Engineer: Which surface does this antibody Fv cover? Its target is a CSD domain-containing protein from Gammaproteobacteria, and numbering runs sequentially along each chain.

Target: MLEGTVKWFNNPKGYGFIQAQEATENQDVLIHYSVIEMEGFKTLKAGQSVQFEIGQGPKGLIATKVIPGNSGEQSGDKQGDTPASREESLPA

Starting antibody: VH: QVQLVQSGAEVKKPGASVKVSCKASGYTFTDSNSHWVRQAPGQGLEWMGYISGQNGEAKYHQNFKDRVTMTRDTSISTAYMELSRLRSDDTAVYYCARSGVETGSIESFAYWGQGTTVTVSS VL: DIVMSQSPSSLSASVGDRVTITCKSSQSLVGNSETWVSLAWYQQKPGKSPKLLIYWVDVRESGVPDRFSGSGSGTDFTLTISSLQPEDFATYYCQQGNDDTTFGQGTKLEIK

Modelled complex:
Amino acid sequence: MLEGTVKWFNNPKGYGFIQAQEATENQDVLIHYSVIEMEGFKTLKAGQSVQFEIGQGPKGLIATKVIPGNSGEQSGDKQGDTPASREESLPA
Amino acid sequence: QVQLVQSGAEVKKPGASVKVSCKASGYTFTDSNSHWVRQAPGQGLEWMGYISGQNGEAKYHQNFKDRVTMTRDTSISTAYMELSRLRSDDTAVYYCARSGVETGSIESFAYWGQGTTVTVSS
Amino acid sequence: DIVMSQSPSSLSASVGDRVTITCKSSQSLVGNSETWVSLAWYQQKPGKSPKLLIYWVDVRESGVPDRFSGSGSGTDFTLTISSLQPEDFATYYCQQGNDDTTFGQGTKLEIK
């Protein structure tokens, strides 16, 4: 699995993008909530760390599996686990 | 195979309400949003809003927000659209639609119901 | 709402012709990525539901013939039918999803 950070996620539409720098050749990775492995309402937050698998989509990389919660273990080290980076919401 | 099967045609008087159903099969209902689009006779397509299959939260287009209610029943994989205080210009074919999330067509509608004709006449 | 303006409103063409339909948005659809632009094209025949042809500007939906193609960027988008067939008689709609979904007003294509 690759490790990356959520660029943004639109909760009403249920999709967003993941970044993983060199691991994805600086391509944004499209993610839809249906591939997020979590209980309850499947969602992500900007700046959240994730583990994920990729496939080739019609316009670029898409996530085929996403495991949230890696963020607390990997995101910017432990001291940074309080403030999620808050970017402007992308259009719905 | 994904299918969206809608309830049958309705004839209503002005001031009444109509509730159209859309039964989904061939996919996990909670994995996508159900959209509603209508088309008046001889006119184009008009998006009305959607409901999340996942949690039942809806977003309505401003033109309908005071009169439309979208709900779903996950136990029977069915979405509903109810339009109240009907008037003659609500006469249209009402479609349910779903994106092709499995192929990444998240913002476009790969699957459509057959349409439900609603006629509002005095 | 983002207004989608289609041109022409209607046209007639012969089997074998190349047909081009344009769609112009009231604002740029390049939101978070130049790659993932939410612009789609639909075909609708009388009495039938719309059928998705093209999504993400230029991606052909499964089962759509190769003669259909999409292109464009920013505010200007095009659907092209490279060799018109009798079954292509229909009305065509563009659609954006960057904000609340909006459709173009439609282009009615008649086959001579």

Analyst: It covers a strand face bearing target Trp8, Tyr15, Phe17, Leu30 and His32, bordered by helical Tyr33 and by loops carrying Pro12, Lys13, Phe41 and Lys59. The structures and binding effects, however plausible, are computed rather than measured. Each design is compared with the template, the best sequence so far.

Engineer: What does heavy-chain Q54Y + I106V do?

Analyst: It is predicted to leave stability about the same. In CDR-H2, tyrosine keeps glutamine's contacts with target Tyr33, Phe41 and Lys42. In CDR-H3, the shorter valine holds target Tyr15 and Leu30 but loses His32. Gains elsewhere, including backbone hydrogen bonds to target His32 and Lys7, may compensate. The starting antibody remains the template.

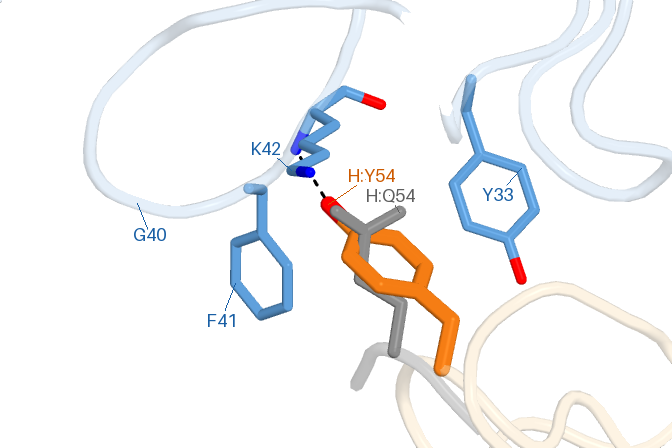
Heavy-chain Q54Y beside target Tyr33, Phe41 and Lys42, with the old side chain gray, the new one orange and target residues blue. Here and below, any dashes link polar atoms that lie close in one sampled model; the description keeps to bonds found in a majority of the models.

Engineer: And heavy-chain E107L + light-chain W36N?

Analyst: This pair is predicted to destabilize the complex. Leucine still lies against target Lys13 and Tyr15, but cannot make glutamate's salt bridge to the former or hydrogen bond to the latter. In CDR-L1, tryptophan spans target Phe17, Leu30, Lys59, Gly60 and Ile62, whereas the small, polar asparagine reaches only Phe17. Either loss could be responsible.

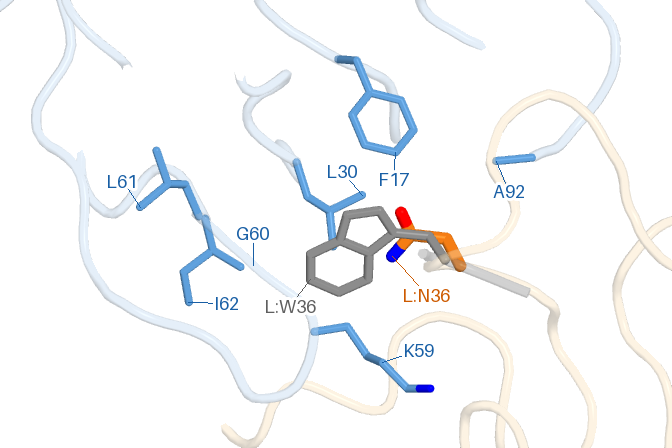
Light-chain W36N with target Phe17, Leu30, Lys59 and Ile62.

Engineer: How about heavy-chain D31Y + Q54Y?

Analyst: The prediction is a less stable complex. Heavy-chain Tyr31, in CDR-H1, adds packing against target Tyr33 and a backbone hydrogen bond to His32, while position 54 keeps its partners. However, heavy-chain Ser32 and Tyr50 lose their hydrogen bonds to target Tyr33 and Pro12, which may outweigh those additions.

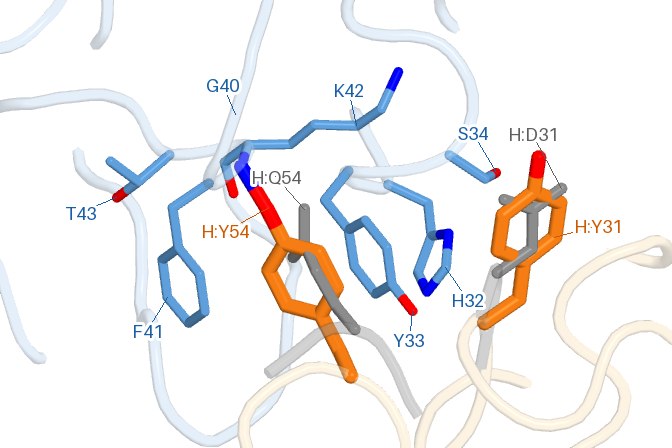
Heavy-chain D31Y + Q54Y near target His32, Tyr33, Ser34 and Phe41.

Engineer: What happens with heavy-chain D31W + light-chain W36Q?

Analyst: It is predicted to destabilize the complex greatly. No reliable binding arrangement emerges, so the new contacts are unknown. Removing the light-chain tryptophan from the target's hydrophobic face is a plausible cause, though the bulky heavy-chain replacement may contribute.

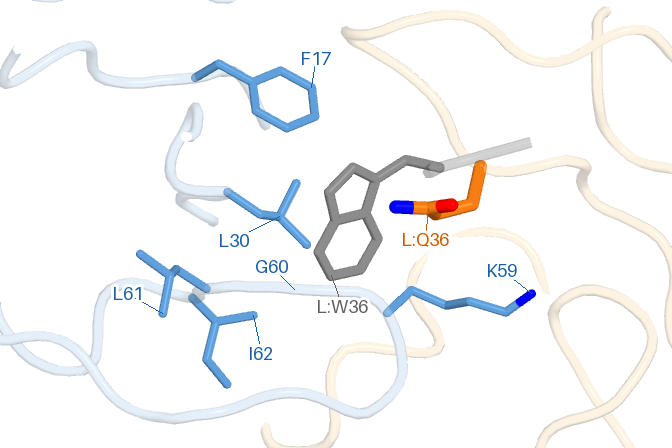
Light-chain W36Q with target Phe17, Leu30, Lys59 and Ile62.

Engineer: Where does heavy-chain Q54Y + light-chain T35S land?

Analyst: Destabilization is predicted. The tyrosine preserves glutamine's contacts, but serine, lacking threonine's methyl group, only grazes target Lys59 where threonine rests against it. That small difference does not settle which replacement is at fault.

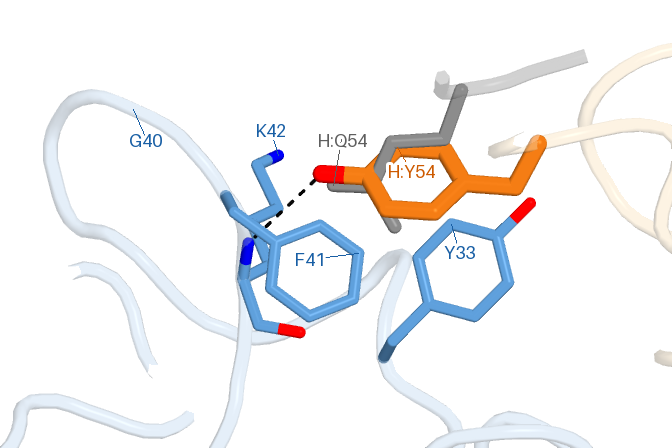
Heavy-chain Q54Y among target Tyr33, Gly40, Phe41 and Lys42.

Engineer: And heavy-chain Q54F + light-chain G97L?

Analyst: Predicted stability hardly moves, so the template stays. Phenylalanine retains only target Phe41 among glutamine's partners, and heavy-chain Thr30 and Ser32 lose their bonds to target Tyr33. In CDR-L3, leucine keeps glycine's backbone bond to target Lys13, while light-chain Trp56 gains target Tyr15. The contacts do not readily explain the even result.

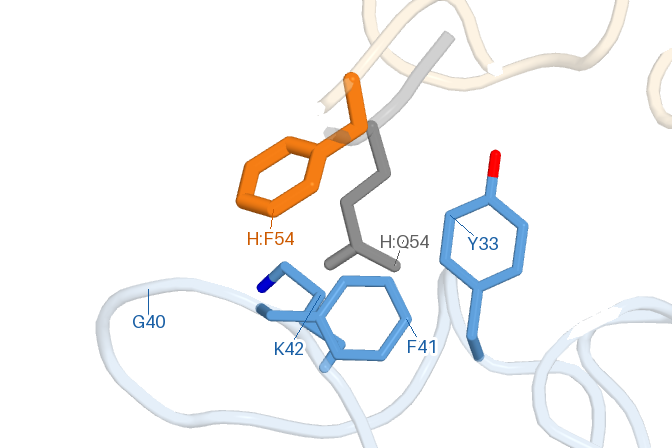
Heavy-chain Q54F beside target Tyr33, Phe41 and Lys42.

Engineer: What about heavy-chain Q54Y + light-chain N98S?

Analyst: These replacements are predicted to destabilize the complex. Tyrosine adds a hydrogen bond to the backbone of target Gly40, and light-chain position 98 merely brushes target Lys13 as either asparagine or serine. Nothing there explains the decline, and an extra hydrogen bond evidently guarantees no gain.

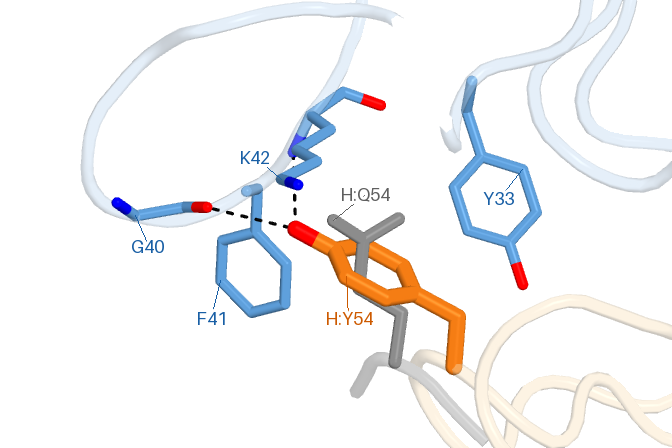
Heavy-chain Q54Y with target Tyr33 and the Gly40 to Lys42 stretch.

Engineer: How does heavy-chain I106V + light-chain N98L fare?

Analyst: It is predicted to stabilize the complex and becomes the template. Valine here keeps all of isoleucine's partners, target Tyr15, Leu30 and His32. Light-chain Leu98 gains a backbone hydrogen bond to target Lys13, although light-chain Thr35 slips off target Lys59. Leucine's side chain cannot form that bond, so it may help by positioning the loop. Neither replacement can take sole credit.

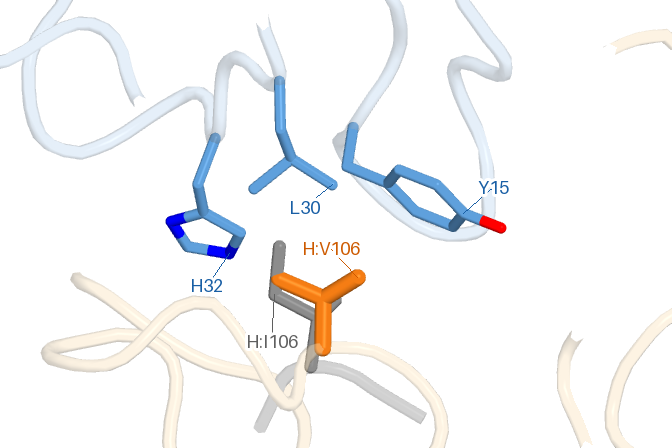
Heavy-chain I106V against target Tyr15, Leu30 and His32.

Engineer: What does heavy-chain Y50F do alone?

Analyst: A more stable complex is predicted, and the replacement is carried forward. Removing the hydroxyl in CDR-H2 sacrifices a hydrogen bond to the backbone of target Pro12, but the ring still rests on that proline. Heavy-chain Asn33 gains a bond to the backbone of target Lys13, and light-chain Thr35 regains target Lys59. A purely nonpolar ring may let its neighbors settle better.

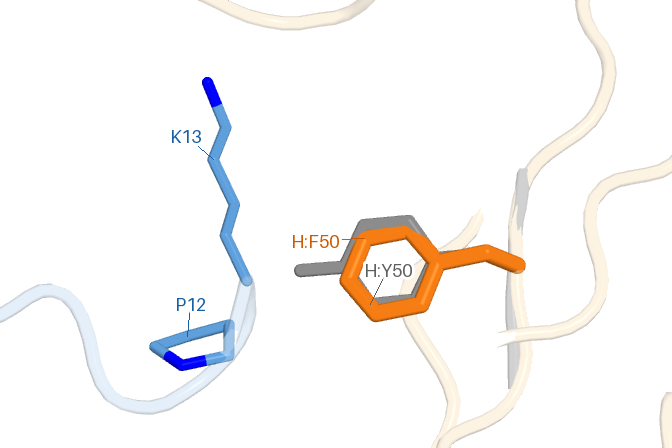
Heavy-chain Y50F beside target Pro12 and Lys13.

Engineer: And heavy-chain D31N + N33P?

Analyst: The predicted effect is neutral, and neither is kept. Heavy-chain Asn31 trades aspartate's packing on target Ser34 for His32 and makes backbone bonds to His32 and Tyr33. Proline touches target Lys13 but cannot donate asparagine's hydrogen bonds to the Pro12 and Lys13 backbone. With further contacts gained and lost elsewhere, the changes seem to cancel.

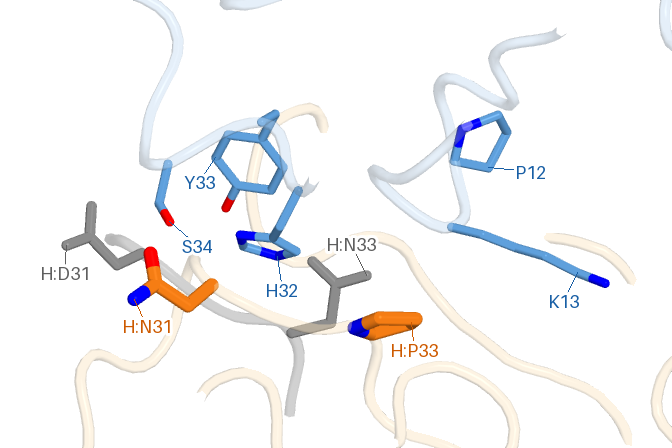
Heavy-chain D31N + N33P with target Pro12, Lys13, His32, Tyr33 and Ser34.

Engineer: What comes of heavy-chain F50Y + light-chain S38M?

Analyst: Stability is predicted to stay level, leaving the template in place. The restored tyrosine sits on target Pro12 without its earlier hydrogen bond. Methionine reaches target Tyr15, where serine has no lasting contact, but heavy-chain Glu107 loses its bond to that same residue. The new packing may offset the cost of restoring tyrosine.

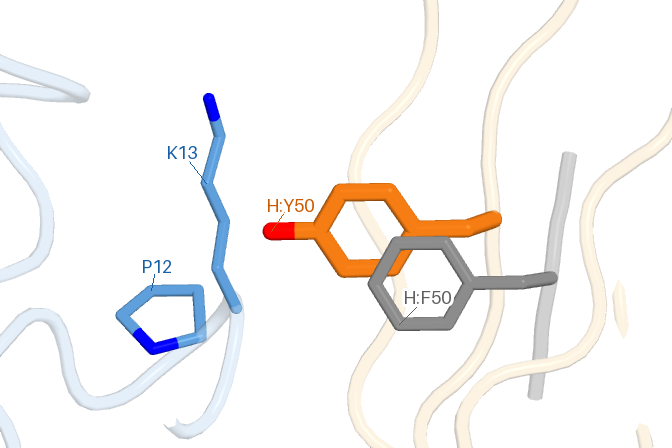
Heavy-chain F50Y next to target Pro12 and Lys13.

Engineer: How about heavy-chain G104V + light-chain S33W?

Analyst: This design is predicted to destabilize the complex severely. Valine presses against target Leu30 and Ile62, which glycine scarcely reaches. Tryptophan keeps serine's contacts with target Phe17 and Asp28 and adds Lys7 and Trp8. Yet the antibody shifts, and heavy-chain Val106 and light-chain Trp56 both lose target Leu30. The added bulk probably displaces existing packing.

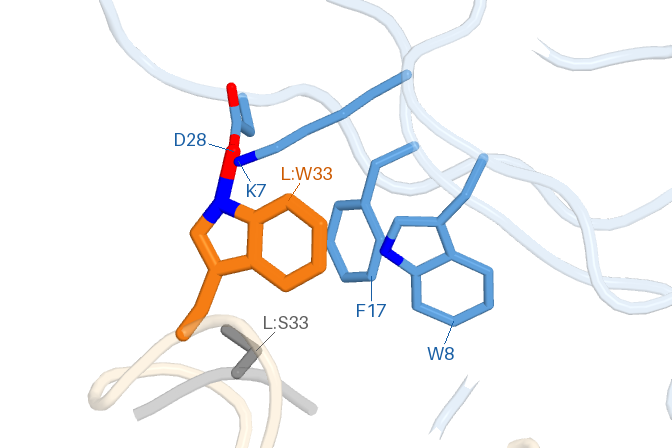
Light-chain S33W among target Lys7, Trp8, Phe17 and Asp28.

Engineer: And heavy-chain F50Y + Q54Y?

Analyst: Together they are predicted to destabilize the complex. Heavy-chain Tyr50 only skims target Pro12, where phenylalanine packs, and heavy-chain Asn33 loses its bond to target Lys13. Heavy-chain Tyr54 picks up target Ser89 but gives up glutamine's packing and hydrogen bond at Lys42. Both sites may contribute.

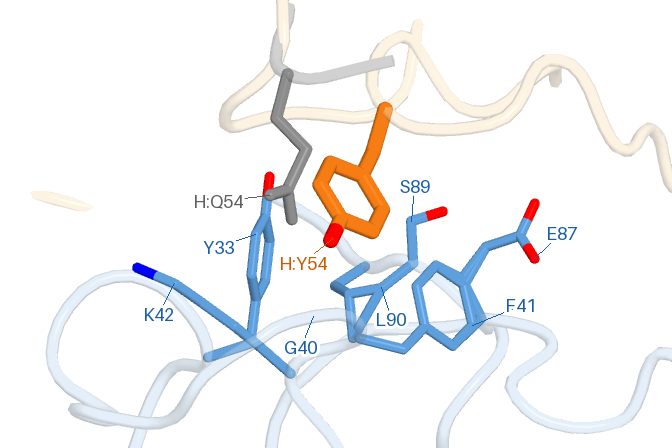
Heavy-chain Q54Y with target Tyr33, Phe41, Lys42 and Ser89.

Engineer: What does light-chain S33T + L98V change?

Analyst: Little in predicted stability, so the template holds. Threonine leans on target Asp28 but loses serine's hydrogen bond to it and the contact with Phe17. Valine preserves leucine's backbone bond to target Lys13, though heavy-chain Glu107 packs less against that lysine. These modest changes in shape appear tolerated.

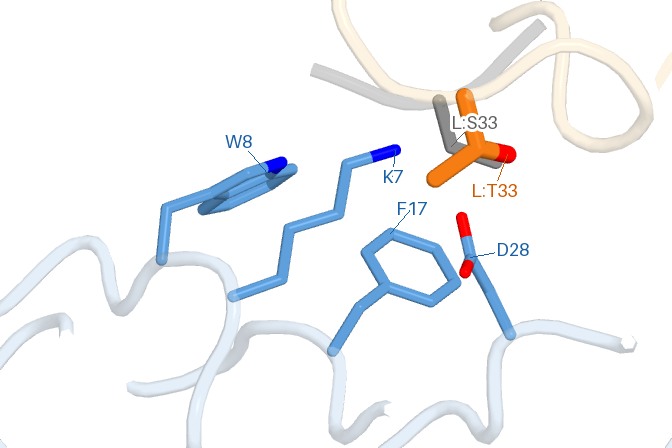
Light-chain S33T near target Phe17 and Asp28.

Engineer: How does heavy-chain N55I + light-chain T35Q compare?

Analyst: The pair is predicted to stabilize the complex, and both join the template. Isoleucine takes over asparagine's contact with target Phe41, and a hydrocarbon side chain plausibly suits that ring better. Glutamine exchanges threonine's packing on target Lys59 for glancing contacts with Gln27, Asp28, Lys59 and Gly60. The chemistry points toward isoleucine, but no design separates the two.

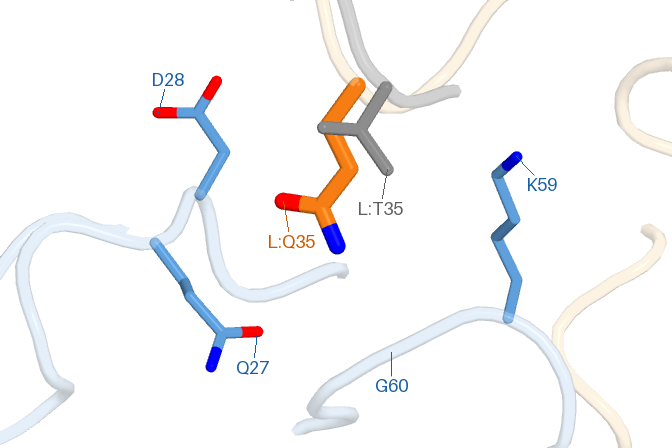
Light-chain T35Q with target Gln27, Asp28, Lys59 and Gly60.

Engineer: And heavy-chain V106T?

Analyst: A large destabilization is predicted, so valine stays. Threonine is similar in size but swaps a methyl for a hydroxyl. It keeps target Tyr15 while losing Leu30 and His32, and heavy-chain Thr103 loses target Pro58, although light-chain Trp36 gains target Ile62. Since isoleucine and valine both fit, the likely problem is a polar group in a hydrophobic site.

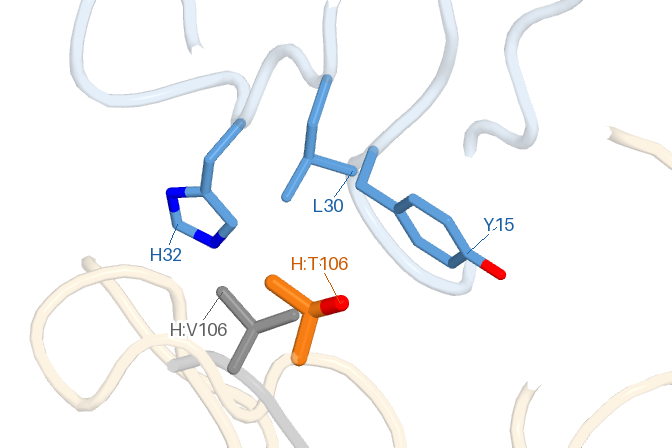
Heavy-chain V106T beside target Tyr15, Leu30 and His32.

Engineer: Which design is best overall?

Analyst: Heavy-chain Y50F + N55I + I106V with light-chain T35Q + N98L. It is predicted to form a far more stable complex than the starting antibody, with a confidently modelled interface.

Final antibody: VH: QVQLVQSGAEVKKPGASVKVSCKASGYTFTDSNSHWVRQAPGQGLEWMGFISGQIGEAKYHQNFKDRVTMTRDTSISTAYMELSRLRSDDTAVYYCARSGVETGSVESFAYWGQGTTVTVSS VL: DIVMSQSPSSLSASVGDRVTITCKSSQSLVGNSEQWVSLAWYQQKPGKSPKLLIYWVDVRESGVPDRFSGSGSGTDFTLTISSLQPEDFATYYCQQGLDDTTFGQGTKLEIK

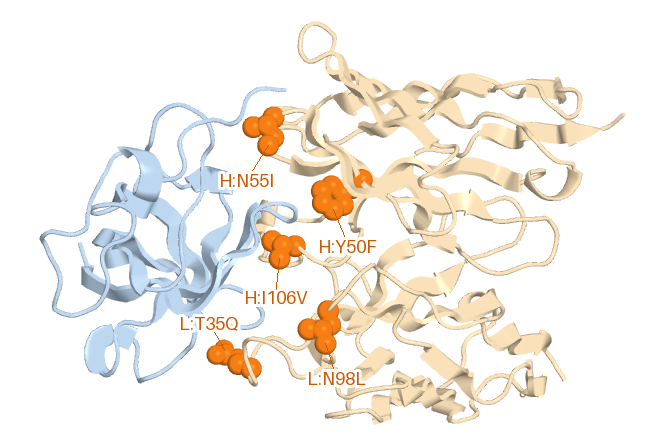
The whole final complex, with the target pale blue, the antibody pale orange and side chains that differ from the start as orange spheres.

Engineer: What does this target want from a binder?

Analyst: The predictions favor nonpolar cover for the strand face: an aliphatic residue at heavy-chain 106 against target Tyr15, Leu30 and His32, and probably tryptophan at light-chain 36 across target Phe17 and Leu30. They also prefer phenylalanine to tyrosine at heavy-chain 50, on target Pro12. Heavy-chain Ile55 and light-chain Gln35 and Leu98 are favored too, though only on evidence from paired replacements.

Around that center, the best design retains salt bridges from heavy-chain Glu107 to target Lys13 and from light-chain Asp58 to target Lys59. Backbone hydrogen bonds tie CDR-H1 to target Tyr33 and CDR-L3 to target Lys13.

The predictions argue against a hydroxyl at heavy-chain 106, smaller polar residues at light-chain 36, and simultaneous bulk at heavy-chain 104 and light-chain 33. They also favor keeping glutamine at heavy-chain 54, where no design carrying an aromatic ring improves on its template.